User: The target is a bacterial Gfo/Idh/MocA family oxidoreductase, possibly just one domain of it: MKNVINWGIIGCGEVCEVKSGPAFQLAEGSQLHAVMRRNSEKAKDFAKRHQVSTYYSDAEKLITDPEIDAVYIATPPSTHAYYAIEAIKAGKPVYVEKPMAMNYEECQTMISASEKYEIPIFVAYYRRFFPYF

The starting binder is an antibody Fv: VH: DVQLQESGPSLVKPSQTLSLTCSVTGDLDLVYNLSWIRKFPGNRLEYMGYVNLKGGALYNPSLKSRISITRDTSKNQYYLDLNSVTTEDTATYYCANRPGRYWGQGTLVTVSA VL: DIVLTQSPATLSVTPGNSVSLSCRASQSVNGMLHWYQQKSHESPRLLIKFASKLQSGIPSRFSGSGSGTDFTLSINSVETEDFGMYFCQQRLIQLRTFGGGTKLEIK

Modelled complex:
């Protein structure tokens, strides 16, 4: 029976391989279940080298994976609002790398979705990921 | 607002399959993922599982070999199938949205010979 | 499984008095805990989200507190409409679980 939080990461190229990905594997009570990168070969390679169970080249597949408990968004800021709202609709807490979004309007849209669907959204402040809880 | 309503048989014989439908009307965006929950005599609640918008499902391990939760997006309906029922499956069955704000009225299903 | 243990199983109270209901988790749920009320012949009603956030439309006499493994639902000045079952539910992992419930009844 699973007693740890299964994370999925959307995005983050080389930085994810060195910082964000390993941090999830080392955090108590968490594990990295899946990664997504648009480049399928790079996603596959990351998963093999870091012993991540699943990889995707399509963010929607990661977001709808029923085994994933929470989603971390490490793509360029222009995509943060889109991915965060889709994860929220899928019922998954969302952690977004800074900056939260491109502008104030996008941030308000993300907060409104969080309130409407009753799913929390967090902005990651550190260079290394540490769960806010 | 969104409305959820369970429908199906109120009596099922042991060893048969219990099949229920949850019909959804209103603001469909509020039901992105749908859960089935049951309440046993004695007021114990059991989360049975859920299905997401792509048909992927996660089931309670105690039911995993017997349960199927599916959806038909064209009809805005969600289905629960529970195989090989016994009298211990007698319960009130609910559908609910994943956040847990909206619930159907519940339907009592009795498993009896 | 994340097991939620609620106590007491039954709580008798005179209307007007205040009560507290306990929910203890077998592991930390990081504040991802909801409270539900269920009256006879009704569906569960969401009261408290994320340990302490009052759901819209719920009277302010209800409040929630706690973090980690120990959570409390408080009802200040219980009213006759408050009698019924109360359940906690964790939502830390996608396969949710419920506590065994506390029955609140008139003394």
């Amino acid at each position: 029976m699973k007693n740890v939080i299964n994370w999925g990461i959307i995005g983050c190229g080389e930085v994810c391989e060195v910082k964000s990905g390993p941090a999830f594997q080392l955090a108590e009570g968490s594990q990295l279940h899946a990664v997504m990168r648009r480049n399928s070969e790079k996603a596959k390679d990351f998963a093999k080298r870091h012993q991540v169970s699943t990889y995707y080249s399509d963010a929607e597949k990661l977001i709808t994976d029923p085994e994933i408990d929470a989603v971390y968004i490490a793509t360029p800021p222009s995509t943060h609002a889109y991915y965060a709202i889709e994860a929220i609709k899928a019922g998954k807490p969302v952690y977004v790398e800074k900056p939260m979004a491109m502008n104030y309007e996008e941030c308000q849209t993300m907060i409104s979705a969080s309130e409407k669907y009753e799913i929390p959204i967090f902005v990651a402040y550190y260079r290394r990921f540490f769960p806010y809880f | 607002d969104v409305q959820l309503q369970e429908s199906g048989p109120s009596l099922v014989k042991p060893s048969q399959t219990l099949s229920l439908t949850c019909s959804v009307t209103g603001d469909l965006d509020l039901v992105y993922n749908l859960s089935w929950i049951r309440k046993f005599p004695g007021n114990r609640l059991e989360y049975m599982g859920y299905v997401n918008l792509k048909g992927g499902a996660l089931y309670n391990p105690s039911l995993k070999s017997r349960i199927s939760i599916t959806r038909d997006t064209s009809k805005n309906q969600y289905y629960l199938d529970l195989n090989s029922v016994t009298t211990e499956d007698t319960a009130t069955y609910y559908c609910a949205n994943r956040p847990g704000r909206y619930w159907g009225q519940g339907t009592l299903v009795t498993v009896s010979a | 499984d994340i097991v939620l243990t609620q106590s007491p199983a039954t709580l008798s109270v005179t209307p007007g008095n205040s009560v507290s209901l306990s929910c203890r988790a077998s592991q930390s749920v990081n504040g991802m805990l909801h409270w539900y009320q269920q009256k006879s012949h009704e569906s569960p009603r969401l009261l408290i989200k994320f340990a302490s956030k009052l759901q819209s439309g719920i009277p302010s006499r209800f409040s929630g507190s706690g973090s980690g493994t120990d959570f409390t639902l408080s009802i200040n000045s219980v009213e006759t409409e408050d009698f019924g079952m109360y359940f906690c539910q964790q939502r830390l992992i996608q396969l949710r679980t419920f506590g065994g419930g506390t029955k609140l009844e008139i003394k």

Where does it sit on the target?

Advisor: It covers helical target residues such as E60, T64, K89, A90 and K116, and loop residues including P66, D69, E118 and P120. The heavy chain (HC) meets the helices, while the light chain (LC) reaches the loops and strand residue I5. Numbering runs sequentially along each chain. All structures and effects here come from comparing predicted interfaces, and none is measured. Each variant is judged against the reference, the best design so far.

User: What does HC D29M/L53A/K54R do?

Advisor: It ranks far worse than the starting design. In the reference, HC K54 forms a salt bridge with target E60 and lies against T64, HC D29 grazes target K116 and Y117, and HC L53 has no consistent partner. The variant cannot be placed reliably, so its contacts are unknown. Disturbing the salt bridge may contribute, but the three mutations cannot be separated.

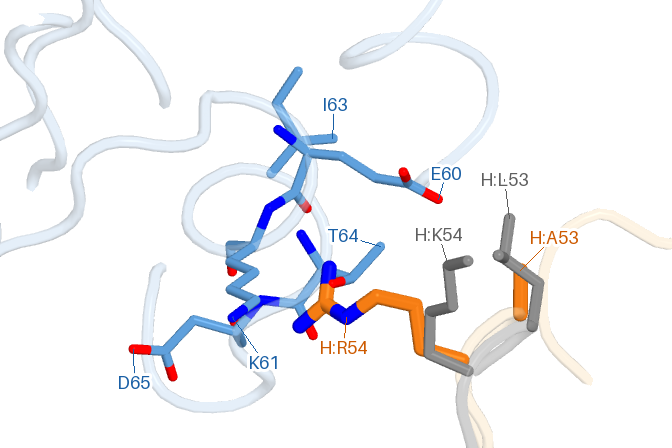
HC K54R and L53A, overlaid on the reference pose near target E60 and T64, with old side chains gray, new ones orange and target residues blue. Here and below, any dashes link polar atoms that lie close in one sampled model; the text follows the consensus of the predictions, so the two can differ.

User: What about LC L92V?

Advisor: Predicted affinity is essentially unchanged, and the reference stays. Leucine and valine at this CDR-L3 position both rest against target I5, so the hydrophobic contact seems to tolerate a shorter side chain.

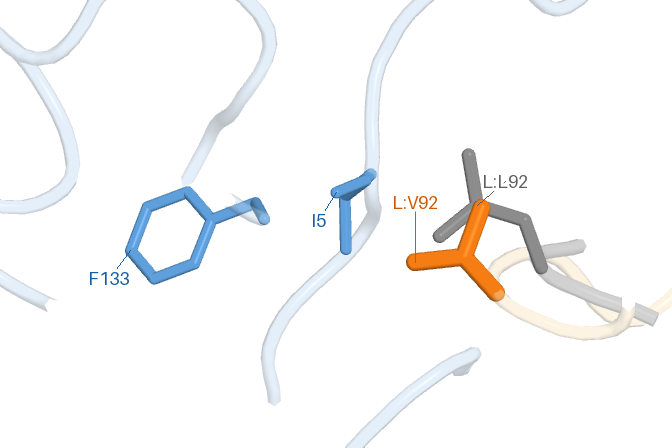
LC L92V with target I5 and F133.

User: And HC L53Y?

Advisor: Predicted affinity rises, and this becomes the reference. Where leucine has no lasting contact, the CDR-H2 tyrosine packs against target T64 and A90. HC N33 also gains a hydrogen bond to the backbone of target K89. The larger ring probably spans a gap to the helices that leucine leaves open.

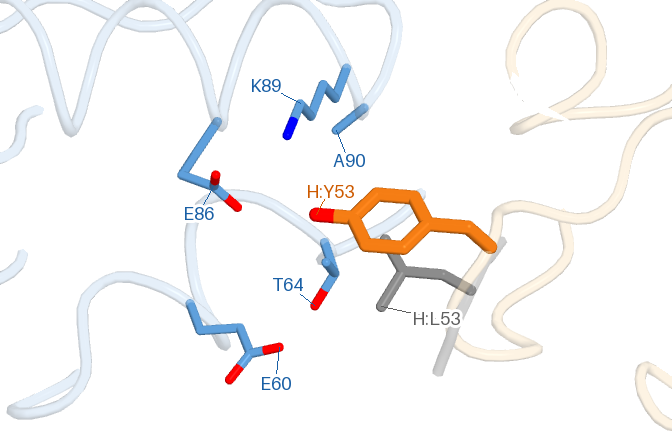
HC L53Y with target T64, K89 and A90.

User: How does HC P99S with LC Q55G/L92I fare?

Advisor: It scores above the reference, and all three mutations are carried forward. In CDR-H3, proline only brushes target Y117 and E118, whereas serine sits against E118 and hydrogen-bonds to it. LC position 55 loses its faint contact with that glutamate, and LC K49 stops packing against it. LC I92 keeps the contact with target I5, now joined by LC I93. A hydroxyl suits a carboxylate, and added hydrophobic packing may help too, but no mutation can be credited alone.

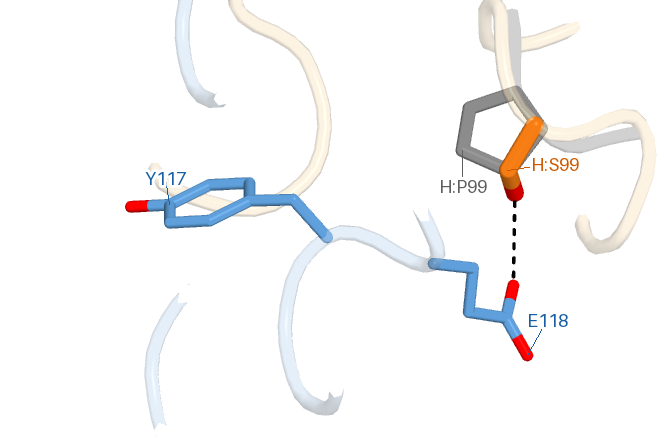
HC P99S with target Y117 and E118.

User: What happens with HC N33G/L58V/R101Y?

Advisor: Predicted affinity falls sharply. In the reference, HC N33 hydrogen-bonds to the backbone of target K89, while HC L58 skims target P66 and E67, and HC R101 skims target E118. The variant has no dependable predicted pose. Glycine cannot supply a side-chain hydrogen bond and may loosen CDR-H1, though either of the other mutations could also be responsible.

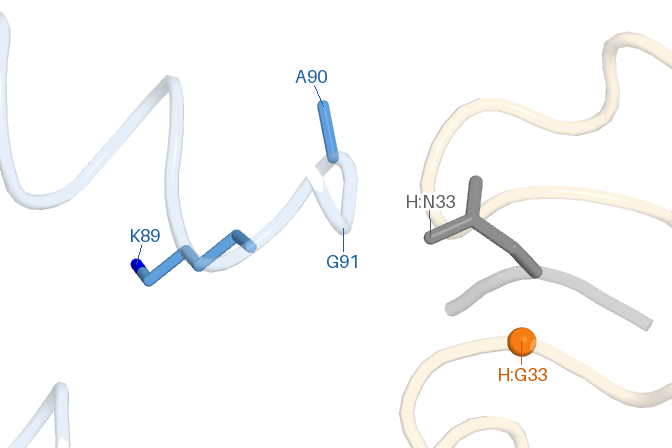
HC N33G with target K89, A90 and G91.

User: What is the effect of HC D29E?

Advisor: It ranks about level with the reference and is not kept. By now the CDR-H1 aspartate forms a salt bridge with target K116. Glutamate preserves that and adds a hydrogen bond to target Y117. Either acid appears to serve, with no evident benefit from the extra bond.

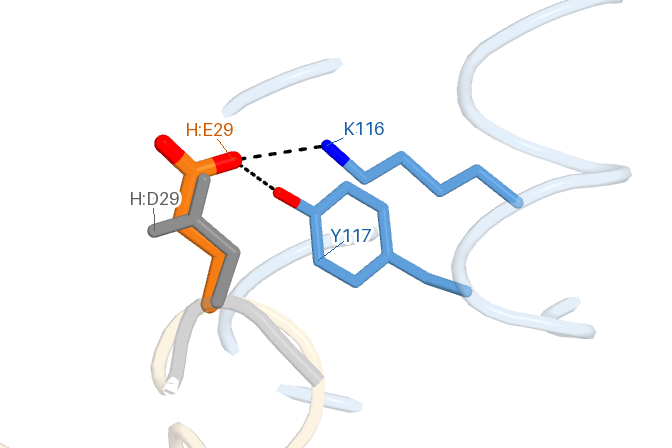
HC D29E with target K116 and Y117.

User: And LC L95W?

Advisor: This mutation is predicted to impair binding. Neither leucine nor tryptophan at this CDR-L3 position touches the target consistently, so the contacts do not explain the loss.

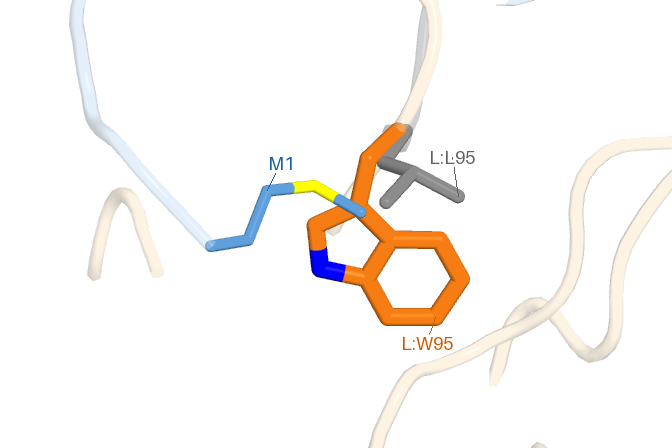
LC L95W with target M1.

User: What does HC R98L do?

Advisor: It is predicted to improve binding, and the variant becomes the reference. The CDR-H3 arginine has no stable target contact, while leucine settles against target G91. Glycine leaves its backbone accessible, and a compact nonpolar side chain plausibly fits there better than a long, charged one that is costly to bury.

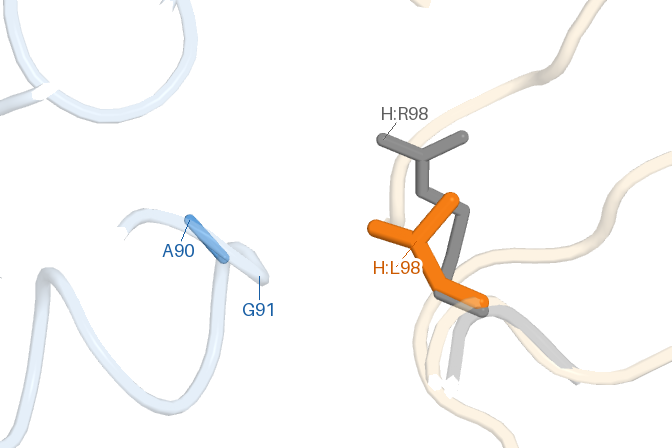
HC R98L with target A90 and G91.

User: How about HC N52H?

Advisor: Predicted affinity decreases. The CDR-H2 asparagine hydrogen-bonds to the backbone of target T64, and histidine trades that for packing against T64 and A90. Although HC L58 gains contact with target P66, HC Y50 loses both its hydrogen bond and its packing there, and HC Y53 leaves target T64. The bulkier ring seems to unsettle its neighbours.

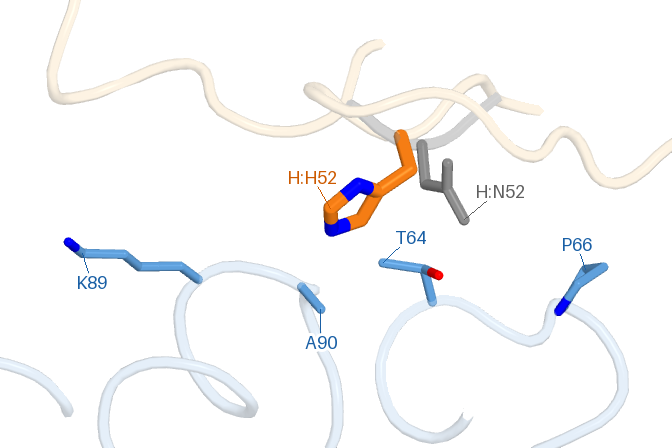
HC N52H with target T64, P66 and A90.

User: What about HC L30V?

Advisor: It scores about the same, so leucine stays. Both side chains lie against target K116 from CDR-H1. HC Y32 loses its packing with target Y117, apparently at little cost.

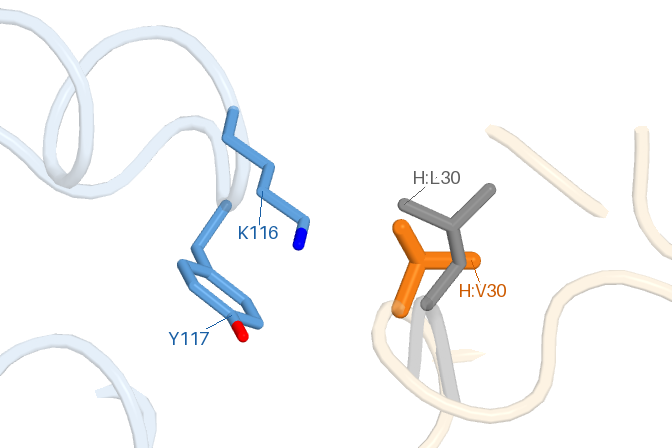
HC L30V with target K116 and Y117.

User: How does HC A57Y fare?

Advisor: It scores far below the reference. Alanine and tyrosine alike only graze target P66, but contacts change elsewhere. HC Y50 loses its hydrogen bond and packing at target P66, and HC S99 loses its hydrogen bond to target E118, although HC R101 gains a salt bridge to that glutamate. A large ring at this CDR-H2 position may shift how the heavy chain sits.

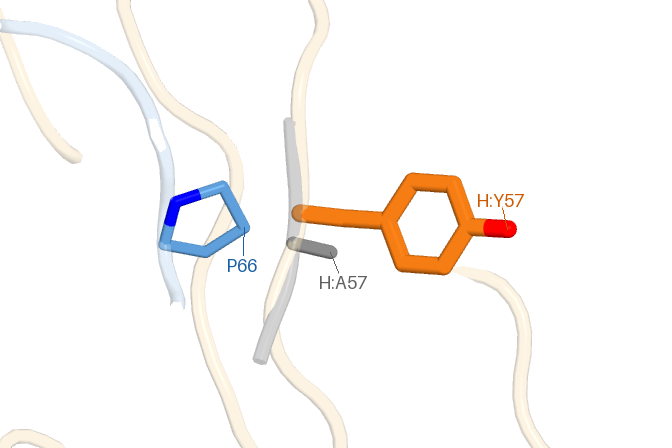
HC A57Y with target P66.

User: And LC I93V?

Advisor: Predicted affinity holds steady, and the reference is retained. Valine keeps isoleucine's contacts with target I5 and D69 and adds K2, while HC L58 picks up target P66. These additions bring no clear advantage.

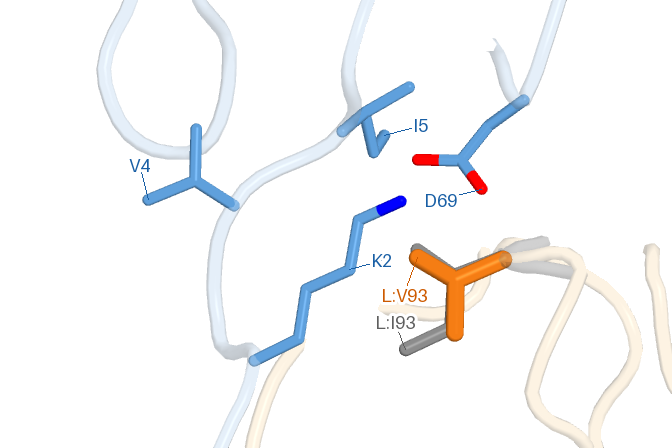
LC I93V with target K2, I5 and D69.

User: What comes of HC S99N with LC G31N/I93R?

Advisor: The variant ranks alongside the reference and is not adopted. LC R93 still packs against target I5 and D69, and adds a salt bridge to D69, a hydrogen bond to N3, and both packing and a backbone hydrogen bond at V4. HC N99 bonds to the backbone of target Y117 instead of to E118, and LC position 31 remains without a regular partner.

Elsewhere, HC L58 gains target P66 and HC R101 forms a salt bridge with target E118. However, HC L98, LC D1 and LC F50 lose contacts with target G91, N3 and E118, respectively. Gains and losses may cancel.

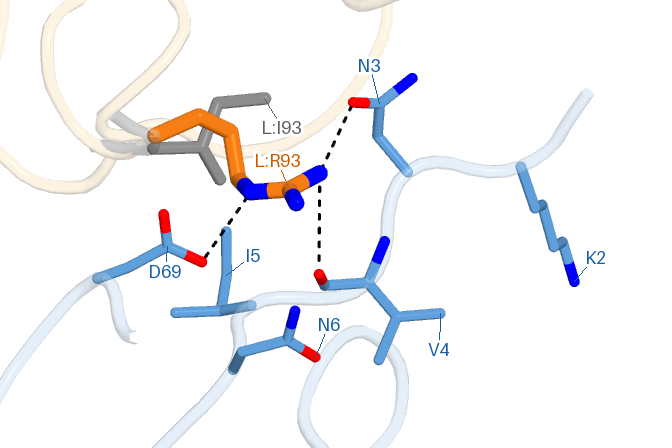
LC I93R with target N3, V4, I5 and D69.

User: What does HC Y50R do?

Advisor: It ranks worse. The CDR-H2 tyrosine lies against target P66 and hydrogen-bonds to its backbone, whereas arginine finds no steady partner. HC S99 and R101 also lose contacts with target E118. Aromatic rings pack well against proline, and a flexible, charged side chain probably cannot reproduce that fit.

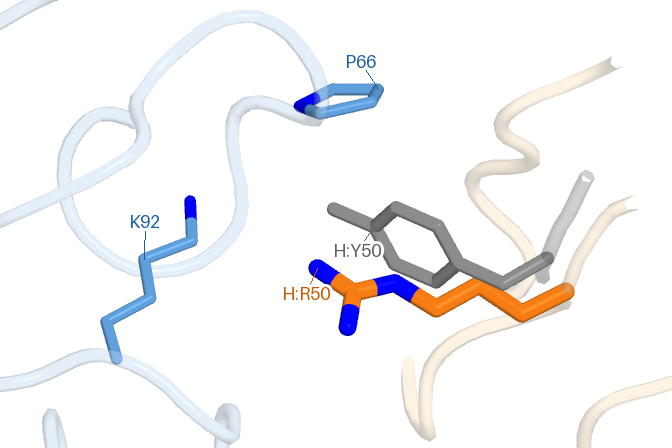
HC Y50R with target P66 and K92.

User: And HC G56A?

Advisor: Predicted affinity hardly moves, so glycine stays. Alanine turns a marginal CDR-H2 contact with target P66 into packing. There seems to be room for a methyl group, but little reward for it.

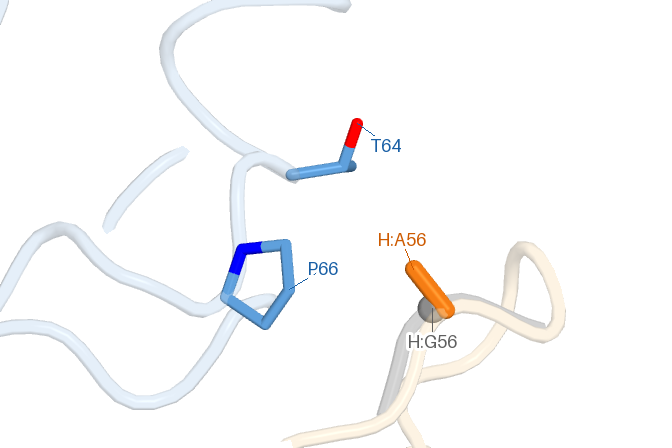
HC G56A with target T64 and P66.

User: Which design comes out best overall?

Advisor: The one carrying HC L53Y/R98L/P99S and LC Q55G/L92I. It ranks far better than the start, and its interface is predicted with confidence.

Its sequence is: VH: DVQLQESGPSLVKPSQTLSLTCSVTGDLDLVYNLSWIRKFPGNRLEYMGYVNYKGGALYNPSLKSRISITRDTSKNQYYLDLNSVTTEDTATYYCANLSGRYWGQGTLVTVSA VL: DIVLTQSPATLSVTPGNSVSLSCRASQSVNGMLHWYQQKSHESPRLLIKFASKLGSGIPSRFSGSGSGTDFTLSINSVETEDFGMYFCQQRIIQLRTFGGGTKLEIK

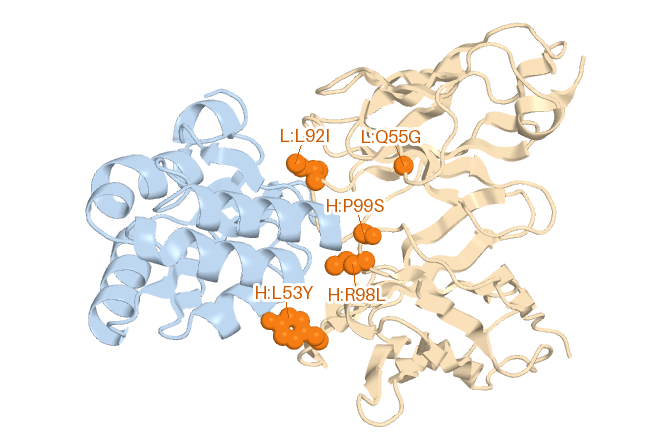
The final complex, with the target pale blue, the binder pale orange and the mutated side chains as orange spheres.

User: So what does this target want from a binder?

Advisor: The predictions favor a CDR-H2 fitted closely around target T64 and P66. That means tyrosine at HC 50 and asparagine at HC 52 to bond to the target backbone, and tyrosine at HC 53 to reach target T64 and A90. They also favor leucine over arginine at HC 98, against target G91.

Around these, the best design pairs HC K54 with target E60, an acid at HC 29 with target K116, HC N33 with the backbone of target K89, and HC S99 and LC K49 with target E118, though the individual worth of these contacts is not isolated. Branched hydrophobic residues at LC 92 and 93 cover target I5, and LC Q94 bonds through its backbone to target D69. Valine is tolerated at LC 92, LC 93 and HC 30.

The predictions argue against arginine at HC 50, histidine at HC 52, tyrosine at HC 57 and tryptophan at LC 95, and against the combinations HC D29M/L53A/K54R and HC N33G/L58V/R101Y. Extra contacts alone often leave predicted affinity unchanged, and every variant seen to break the contact between HC Y50 and target P66 ranks worse.